# Binding around F16: a minibinder on a WD40 repeat-like protein

F16 is the residue to look at first on this target. It is a large aromatic side chain on a strand, and four separate residues of the starting binder, K42, S44, P45 and Y51, leaned against it. The target is a WD40 repeat-like protein from *Rhizoctonia solani*, possibly one domain of it. WD40 repeats typically fold into a β-propeller.

Target sequence: MVVHEGHTDTINSVTFSPDGKSVVSGSDDNTVRMWNANSSSPIGEPLEGHSSYVQSVSYSPLGNLIASGSWDNTIRLWDPSTGQQSGDILKGDHTFFSVAFAPDAKLIASGGGSSYSPTGSAVQLWDVQTRKAALILT

Starting binder, a 69-residue minibinder: RRFRRGTIVAVPASEASPEAVRERPRRVRLRDDGDEVRLFLKRSPATGEDYLILAVAGASEEALLDFLR

Predicted starting complex, target first:
Amino acid sequence: MVVHEGHTDTINSVTFSPDGKSVVSGSDDNTVRMWNANSSSPIGEPLEGHSSYVQSVSYSPLGNLIASGSWDNTIRLWDPSTGQQSGDILKGDHTFFSVAFAPDAKLIASGGGSSYSPTGSAVQLWDVQTRKAALILT
Amino acid sequence: RRFRRGTIVAVPASEASPEAVRERPRRVRLRDDGDEVRLFLKRSPATGEDYLILAVAGASEEALLDFLR
């Protein structure tokens, strides 16, 4: 049993790094945090920048990026080695409830909020290199 | 001891009862006094082993261990 303390509000999403050595979490405390998978130790400082709940996190299969989707209508990308935001913010006009890297790490898929049907959520694709929307599926 | 809201507890699925792994609704009330966890099932890419990850909203360690047993 491994115990990670540090977040101050509800945890909405957790996932492993691709090498299985760390866990990343997103919280209603507006932060993303990184943790060692096999100890209680945090990795670096909280990733701060979101102005509202972090609903979803995903780790690039390449291990070089973390994506976070938030109620602040943004997706942010983070460099896990530096703990800094990486490149431009992916900005939308609604909450991002989910984010996931594609297996080749070249695209991010995101699920949109209440601007769309609750049962047929919109999926948007983002090009990781350009930070631009590539496709919208509704 | 009691875990704070926002605490994450990770346990290999092999160390939890099969009932705890199969009975993983998104939120689980552990005790009548409002102890609650949120459950995630995640696979370690390093080992292929599944982990039960408990995001604590409020729980004593005793209540959490009783749930996992």

Everything below, structures and outcomes alike, was computed from predicted models; nothing was measured at the bench.

## The site as it stood

Two strands of the binder did most of the work. In strand 1, the backbones of I8 and A10 hydrogen bonded to the backbones of the target's H4 and V2, while V9 and V11 packed on M1. Strand 3 crossed the target's I11 to F16 stretch: R38 hydrogen bonded to N12 and the backbone of I11, F40 packed on N12, S13 and V14, and K42 reached V14 and F16. Strand 4 added Y51 on F16, I53 on V14 and A55 on I11. At the binder's N-terminus, R1 formed a salt bridge with the target's E5, F3 packed on V3, and R5 sat against D9.

Each mutant below was built on the best design so far, which I call the baseline.

## The D9 loop, the F16 turn and the V3 edge

The first mutant carried two changes, R5H and S44R. In the baseline, R5 packed on the target's D9 and S44 packed on F16. R5H and S44R together seem to enhance affinity, by a plain margin in the prediction, so this pair became the new baseline. H5 now packed on D9 and T10 and hydrogen bonded to T10, including its backbone. R44 packed on F16 and G20 and hydrogen bonded to N38 and the backbone of G20, while K42 lost its packing on V14. The likely reason is the added polar contact at both ends, but the pair was never split, so neither change can claim the credit.

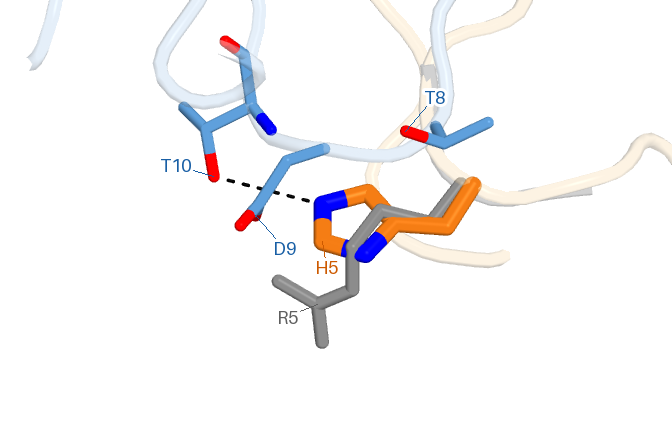
R5H, with the old side chain in gray, the new one in orange and the target's T8, D9 and T10 in blue. The close-ups each come from a single predicted structure, whose polar contacts are dashed; the description keeps to bonds found in a majority of the models.

The next mutant combined F3P and A46H. F3 packed on the target's V3, and A46 only grazed D19. Together, F3P and A46H are a large predicted loss for binding, and the baseline stayed as it was. Neither new residue could be placed with confidence, so there are no new contacts to read. Proline does give up the aromatic ring that covered V3, which may be part of it, but the two changes can't be separated.

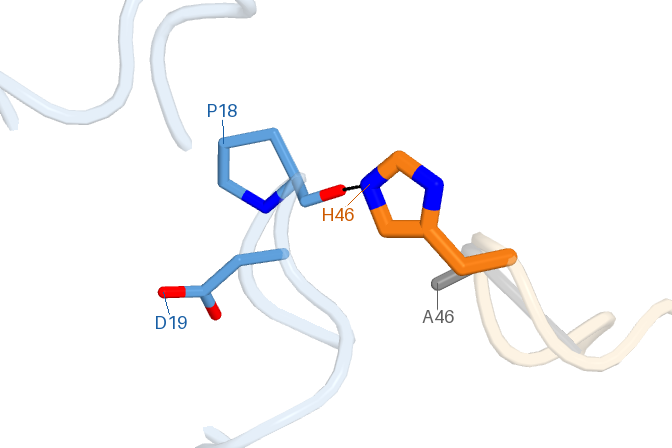
A46H, with the target's P18 and D19.

H5P and K42V came next. H5 had its packing on D9 and T10 and its hydrogen bonds to T10; K42 packed on F16. The model suggests that H5P plus K42V leaves affinity for the target far lower than before, so the baseline was kept. P5 made only slight contact with H7 and T8, while V42 still packed on F16. The contacts point toward position 5, since proline's side chain can't hydrogen bond, though losing the lysine's charge may also have counted.

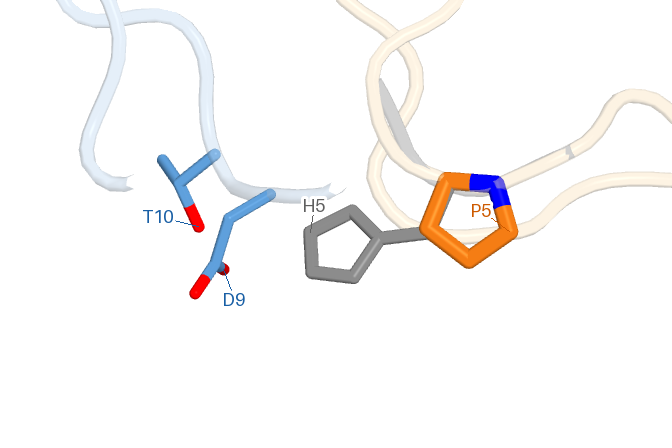
H5P, with the target's D9 and T10.

## V14, V23 and the edge strand at V2

I53F was tested alone. I53 sat in strand 4 and packed on the target's V14. I53F in the binder is expected to raise affinity for the target, again by a plain margin, and it was carried forward into the baseline. F53 packed on V14, F16 and V23, and I8 shifted its packing from W35 to H4. A larger aromatic side chain covering more of a greasy patch is the natural explanation, and here the change stands alone, so the predicted gain belongs to it.

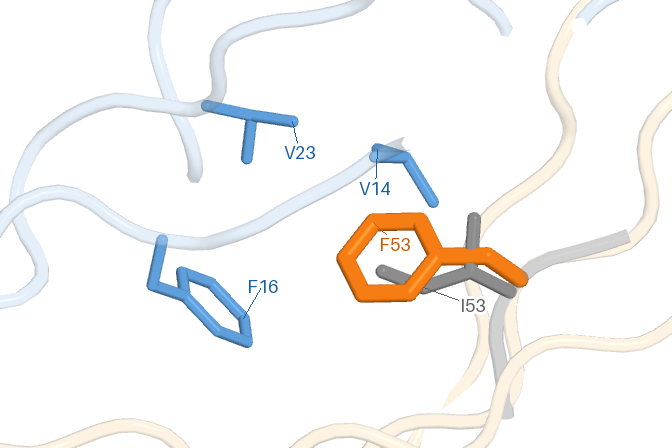
I53F, with the target's V14, F16 and V23.

The following mutant paired A10I with A46S. A10 met the target through its backbone, hydrogen bonding to the backbone of V2, and A46 barely reached D19. Computed A10I plus A46S vs. the running best: roughly flat for binding, and the baseline did not change. I10 kept the backbone bond to V2, S46 made faint contact with D19 and G20, and I8 lost its packing on H4. Since A10 worked through its backbone, a bigger side chain probably had little to alter.

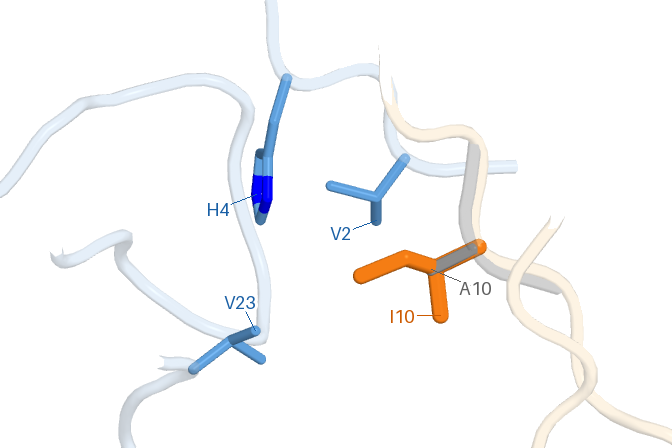
A10I, with the target's V2, H4 and V23.

A10I then appeared with R1Q. R1 held the salt bridge to the target's E5, and A10 held its backbone bond to V2. R1Q and A10I together seem to leave affinity about intact in the prediction, so the baseline stood. Q1 had no steady contact with the target, I10 kept the bond to V2, and I8 again lost its packing on H4. The salt bridge may be worth little here, perhaps because charged pairs at an exposed chain end are often weak.

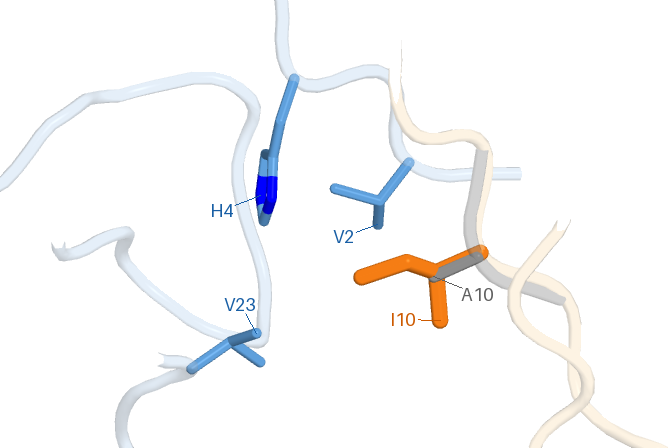
A10I, here alongside R1Q, with the target's V2, H4 and V23.

## The turn beside F16, and strand 1 again

R43L and P45G were tried together. R43 hardly met F16, while P45 packed on F16 and P18. The pair is a large predicted loss for binding, and the baseline was retained. L43 did pack on T15 and F16, but G45 kept only a trace of contact with F16. Around them, K42 and R44 lost their packing on F16, and R44 lost its hydrogen bond to the backbone of G20. Glycine has no side chain to pack and is more flexible than proline, which may have loosened this corner, though R43L can't be cleared.

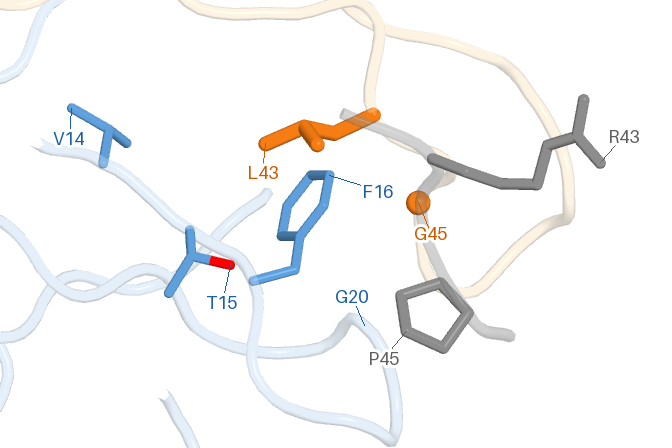
P45G and R43L, with the old binder laid onto the new pose and the target's V14, T15, F16 and G20.

A10I was also run by itself. A10's role was the backbone bond to V2. The model suggests that A10I leaves affinity for the target about where it was, so the baseline remained. I10 kept that bond. I8 lost its packing on H4, while K42 gained packing on V14 and a hydrogen bond to its backbone. That fits a position where the backbone matters more than the side chain.

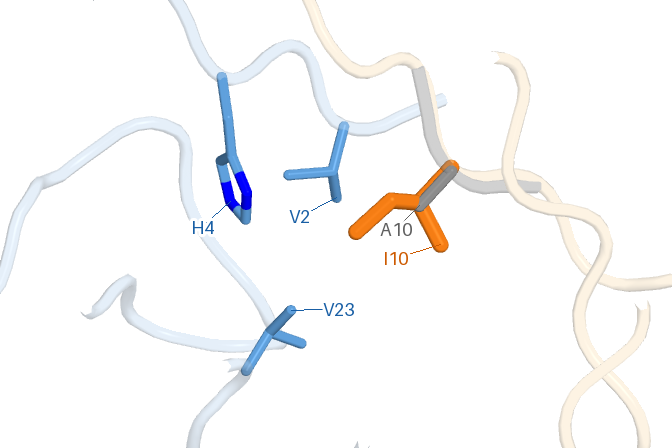
A10I on its own, with the target's V2, H4 and V23.

A46S got its own test too. A46 made only light contact with D19. A46S in the binder is expected to leave affinity for the target essentially intact, and the baseline was unchanged. S46 brushed D19 and G20 without settling on either. A small side chain replaced another small one at the margin of the site, so little was likely to shift.

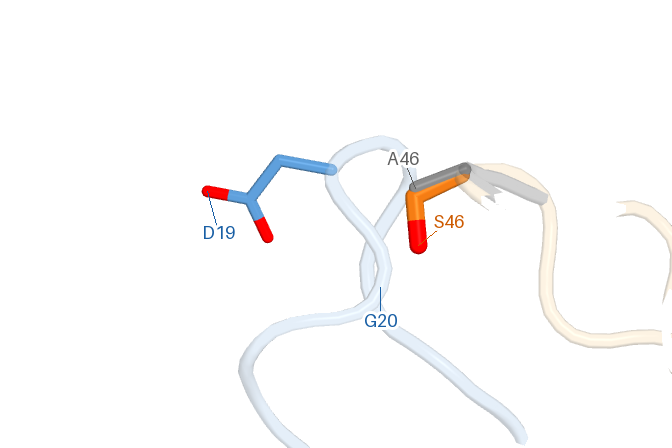
A46S, with the target's D19 and G20.

I8D went to the middle of strand 1. I8 hydrogen bonded to H4 backbone to backbone, and its side chain packed on H4 and I11. Computed I8D vs. the running best: strongly negative for binding, and the baseline held. D8 could not be placed with confidence. A charged side chain where a greasy one had packed on I11 is a poor match, and that probably accounts for much of the predicted loss.

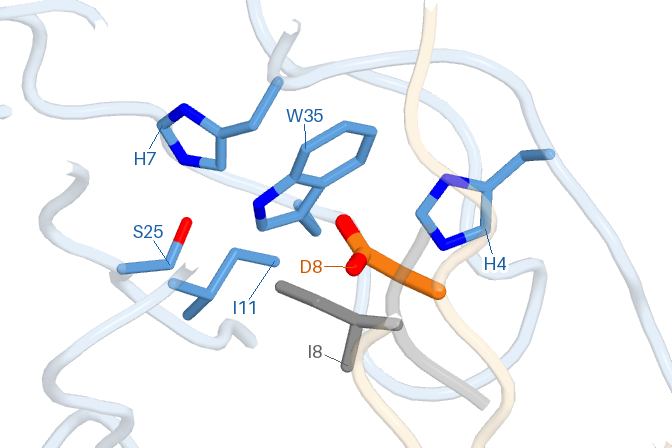
I8D, with the target's H4, H7, I11, S25 and W35.

## The T10 contact and the N12 strand

H5P returned, this time with A13P. H5 packed on D9 and hydrogen bonded to T10, while A13 had no steady contact with the target. H5P and A13P together seem to diminish affinity, a plain predicted drop, and the baseline stayed put. P5 only skimmed H7, T8 and D9. Elsewhere, P12 packed on M1 and E15 hydrogen bonded to the backbone of M1, but V11 lost its own packing there. As in the earlier H5P mutant, the bonds to T10 were gone, which is the simplest explanation, with A13P as a possible contributor.

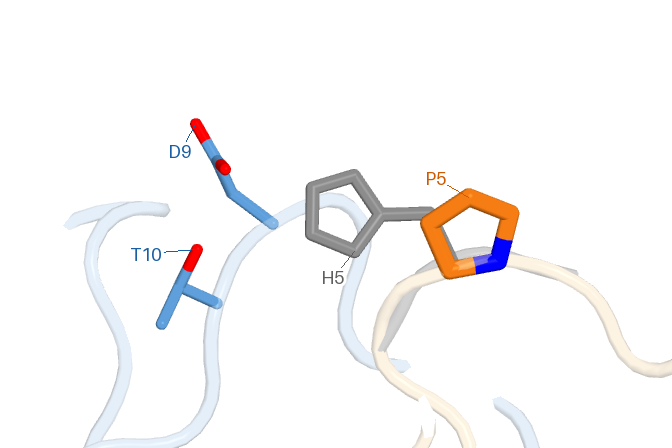
H5P, here alongside A13P, with the target's D9 and T10.

F40Y was tested alone in strand 3. F40 packed on N12, S13 and V14. F40Y is close to binding-neutral in the prediction, so the baseline was kept. Y40 packed on N12 and hydrogen bonded to the backbones of I11 and N12, but no longer packed on S13 or V14. Tyrosine keeps the ring and adds a hydroxyl, so the polar gain may roughly have paid for the lost packing.

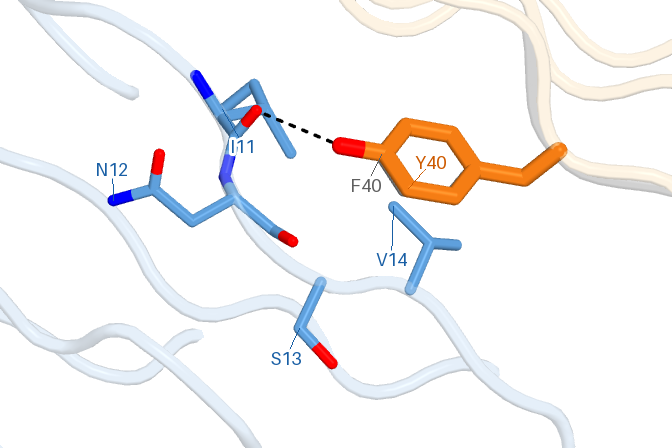
F40Y, with the target's I11, N12, S13 and V14.

## G20, N38 and the D9 loop revisited

R44K was paired with L64K. R44 packed on F16 and G20 and hydrogen bonded to N38 and the backbone of G20; L64, in helix 2, just reached M1. The model suggests that R44K plus L64K leaves affinity for the target far lower than before, and the baseline was not replaced. K44 kept the packing and the bond to N38 but lost the one to the backbone of G20, and K64 had no steady contact. Lysine has fewer hydrogen-bonding groups than arginine, which fits the lost bond. Whether that explains so large a drop is unclear, because L64K also put a charge where a greasy residue had been.

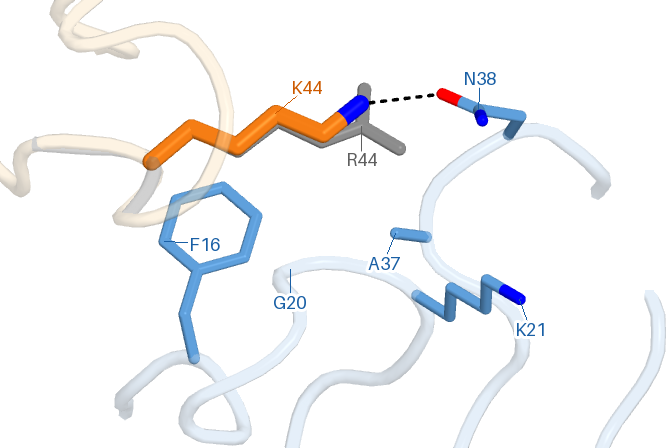
R44K, with the target's F16, G20, K21, A37 and N38.

R1E and G6T came as a pair. R1 formed the salt bridge with E5, and G6 lightly touched H4, H7, D9 and I11. R1E and G6T together in the binder are expected to lower affinity for the target by a wide margin, so the baseline stood. E1 made no steady contact. T6 packed on H7, D9, T10 and I11 and hydrogen bonded to the backbone of D9, but H5 lost its packing on D9 and its bonds to T10. A side chain at position 6 may crowd out H5, and a negative charge near E5 may add repulsion; this mutant can't apportion the two.

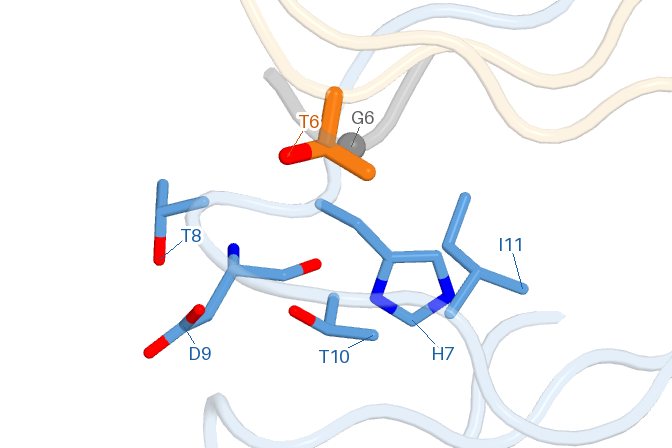
G6T, with the target's H7, T8, D9, T10 and I11.

R26I and A55V followed. R26 had no steady contact with the target, and A55 packed on I11. Computed R26I plus A55V vs. the running best: strongly negative for binding, and the baseline was kept. I26 still touched nothing steadily, and V55 still packed on I11. The contacts don't explain the predicted drop.

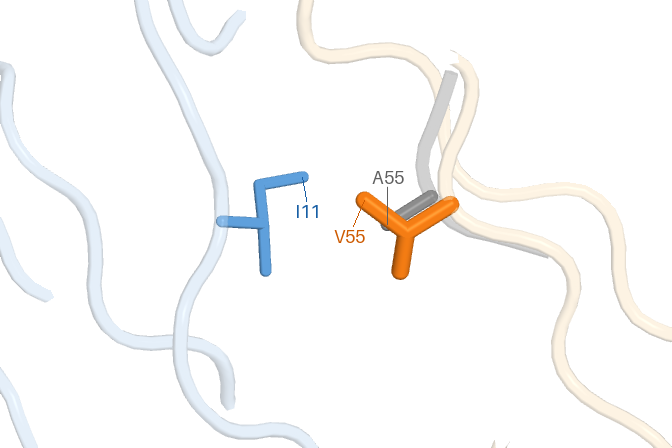
A55V, with the target's I11.

G6S tested position 6 alone. G6 made only passing contact with H4, H7, D9 and I11. G6S seems to diminish affinity, a plain loss in the prediction, and the baseline did not move. S6 packed on H7, T8, D9 and I11 and hydrogen bonded to the backbone of D9, yet H5 lost its packing on D9 and its bonds to T10. Even a small side chain here probably takes the room that H5 needs.

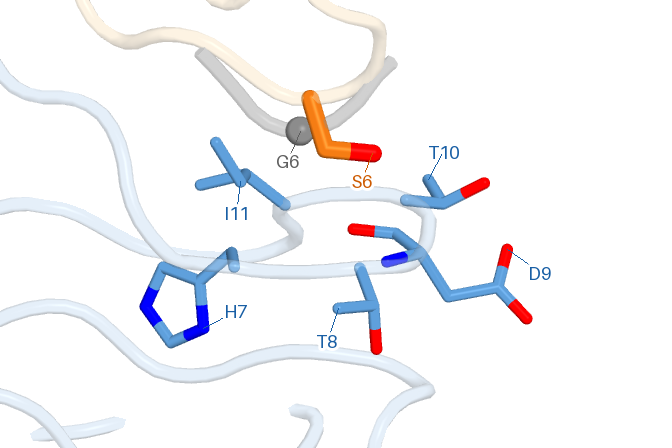
G6S, with the target's H7, T8, D9, T10 and I11.

## F16 from strand 4, and the I11 to V14 strand

Y51V was made alone. Y51 packed on F16 from strand 4. Y51V is about neutral for binding in the prediction, leaving the baseline in place. V51 still packed on F16, and F40 picked up packing on I11. Valine is smaller and lacks the ring, but it is still greasy, which may be enough beside so many other F16 contacts.

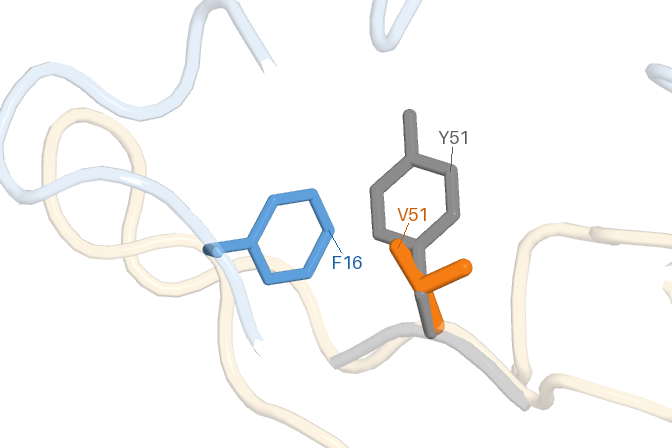
Y51V, with the target's F16.

R38S was joined with A46V. R38 hydrogen bonded to N12 and the backbone of I11, and A46 grazed D19. The model suggests that R38S plus A46V leaves affinity for the target about where it was, so the baseline carried on. S38 had no steady contact, being too short to replace the arginine, while V46 packed on D19. The contacts don't say why losing R38's bonds cost so little; V46 may have offset some of it.

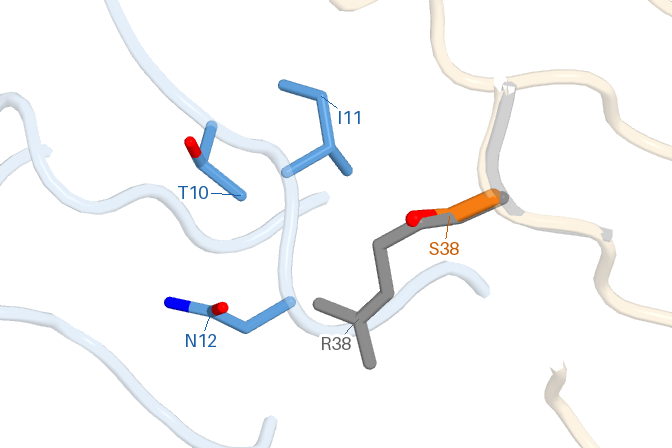
R38S, with the target's T10, I11 and N12.

F40Y came back with L64Y. F40 packed on N12, S13 and V14, and L64 had its slight contact with M1. Together in the binder, F40Y and L64Y are expected to lower affinity for the target by a wide margin, and the baseline was kept. Y40 packed on V14 and hydrogen bonded to the backbones of I11 and N12, H5 gained a hydrogen bond to D9, and Y64 had no steady contact. F40Y alone was about neutral, so suspicion falls on L64Y or on the combination, though the contacts don't account for the size of the drop.

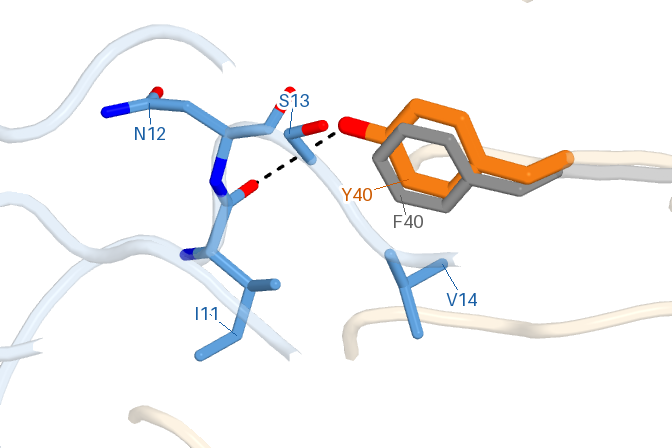
F40Y, here alongside L64Y, with the target's I11, N12, S13 and V14.

## The design that came out on top

The best design overall was the starting binder with R5H, S44R and I53F. Its affinity is predicted to be far higher than the start's, and its modelled interface is confident.

Final binder: RRFRHGTIVAVPASEASPEAVRERPRRVRLRDDGDEVRLFLKRRPATGEDYLFLAVAGASEEALLDFLR

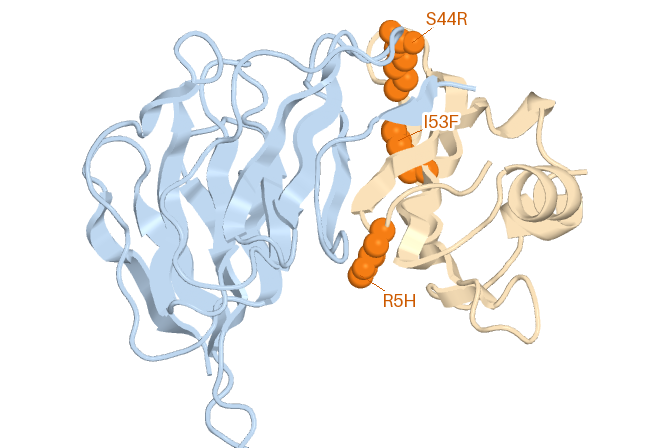
The whole final complex, with the target in pale blue, the binder in pale orange and the side chains that differ from the start as orange spheres.

## What this target wants from a binder

The predictions favor a broad greasy cover over V14, F16 and V23. Position 53 is the clearest case: phenylalanine beat isoleucine there with nothing else changed. Position 51 also faces F16 but is less demanding, since valine did about as well as tyrosine. At position 40, an aromatic residue works as phenylalanine or tyrosine; nothing else was tried.

Strand 1 should keep its backbone pairing with V2 and H4. Position 8 favors a greasy side chain, and aspartate there is best avoided. Position 10 accepts alanine or isoleucine.

By D9 and T10, the predictions favor histidine at position 5 with glycine beside it at position 6. Both proline mutants at position 5 lost ground, though each carried a second change. Serine at position 6 was unfavorable by itself, and threonine was in a mutant that fell further.

Beside F16 and G20, arginine at position 44 looks worth keeping for its reach to N38 and the G20 backbone, and proline at 45 for its packing. Both lessons are provisional, because the mutants that changed them carried other changes too. The same doubt covers F3, A55 and L64: leave them alone unless a single change is being tested. L64 in particular was altered in two mutants that dropped sharply, once to lysine and once to tyrosine.

The margins look more forgiving. Serine at position 46 was about neutral, and so were the pairs containing R1Q and R38S, which suggests that those arginines' polar contacts are not essential. A negative charge at position 1, close to the target's E5, is still a sensible thing to avoid.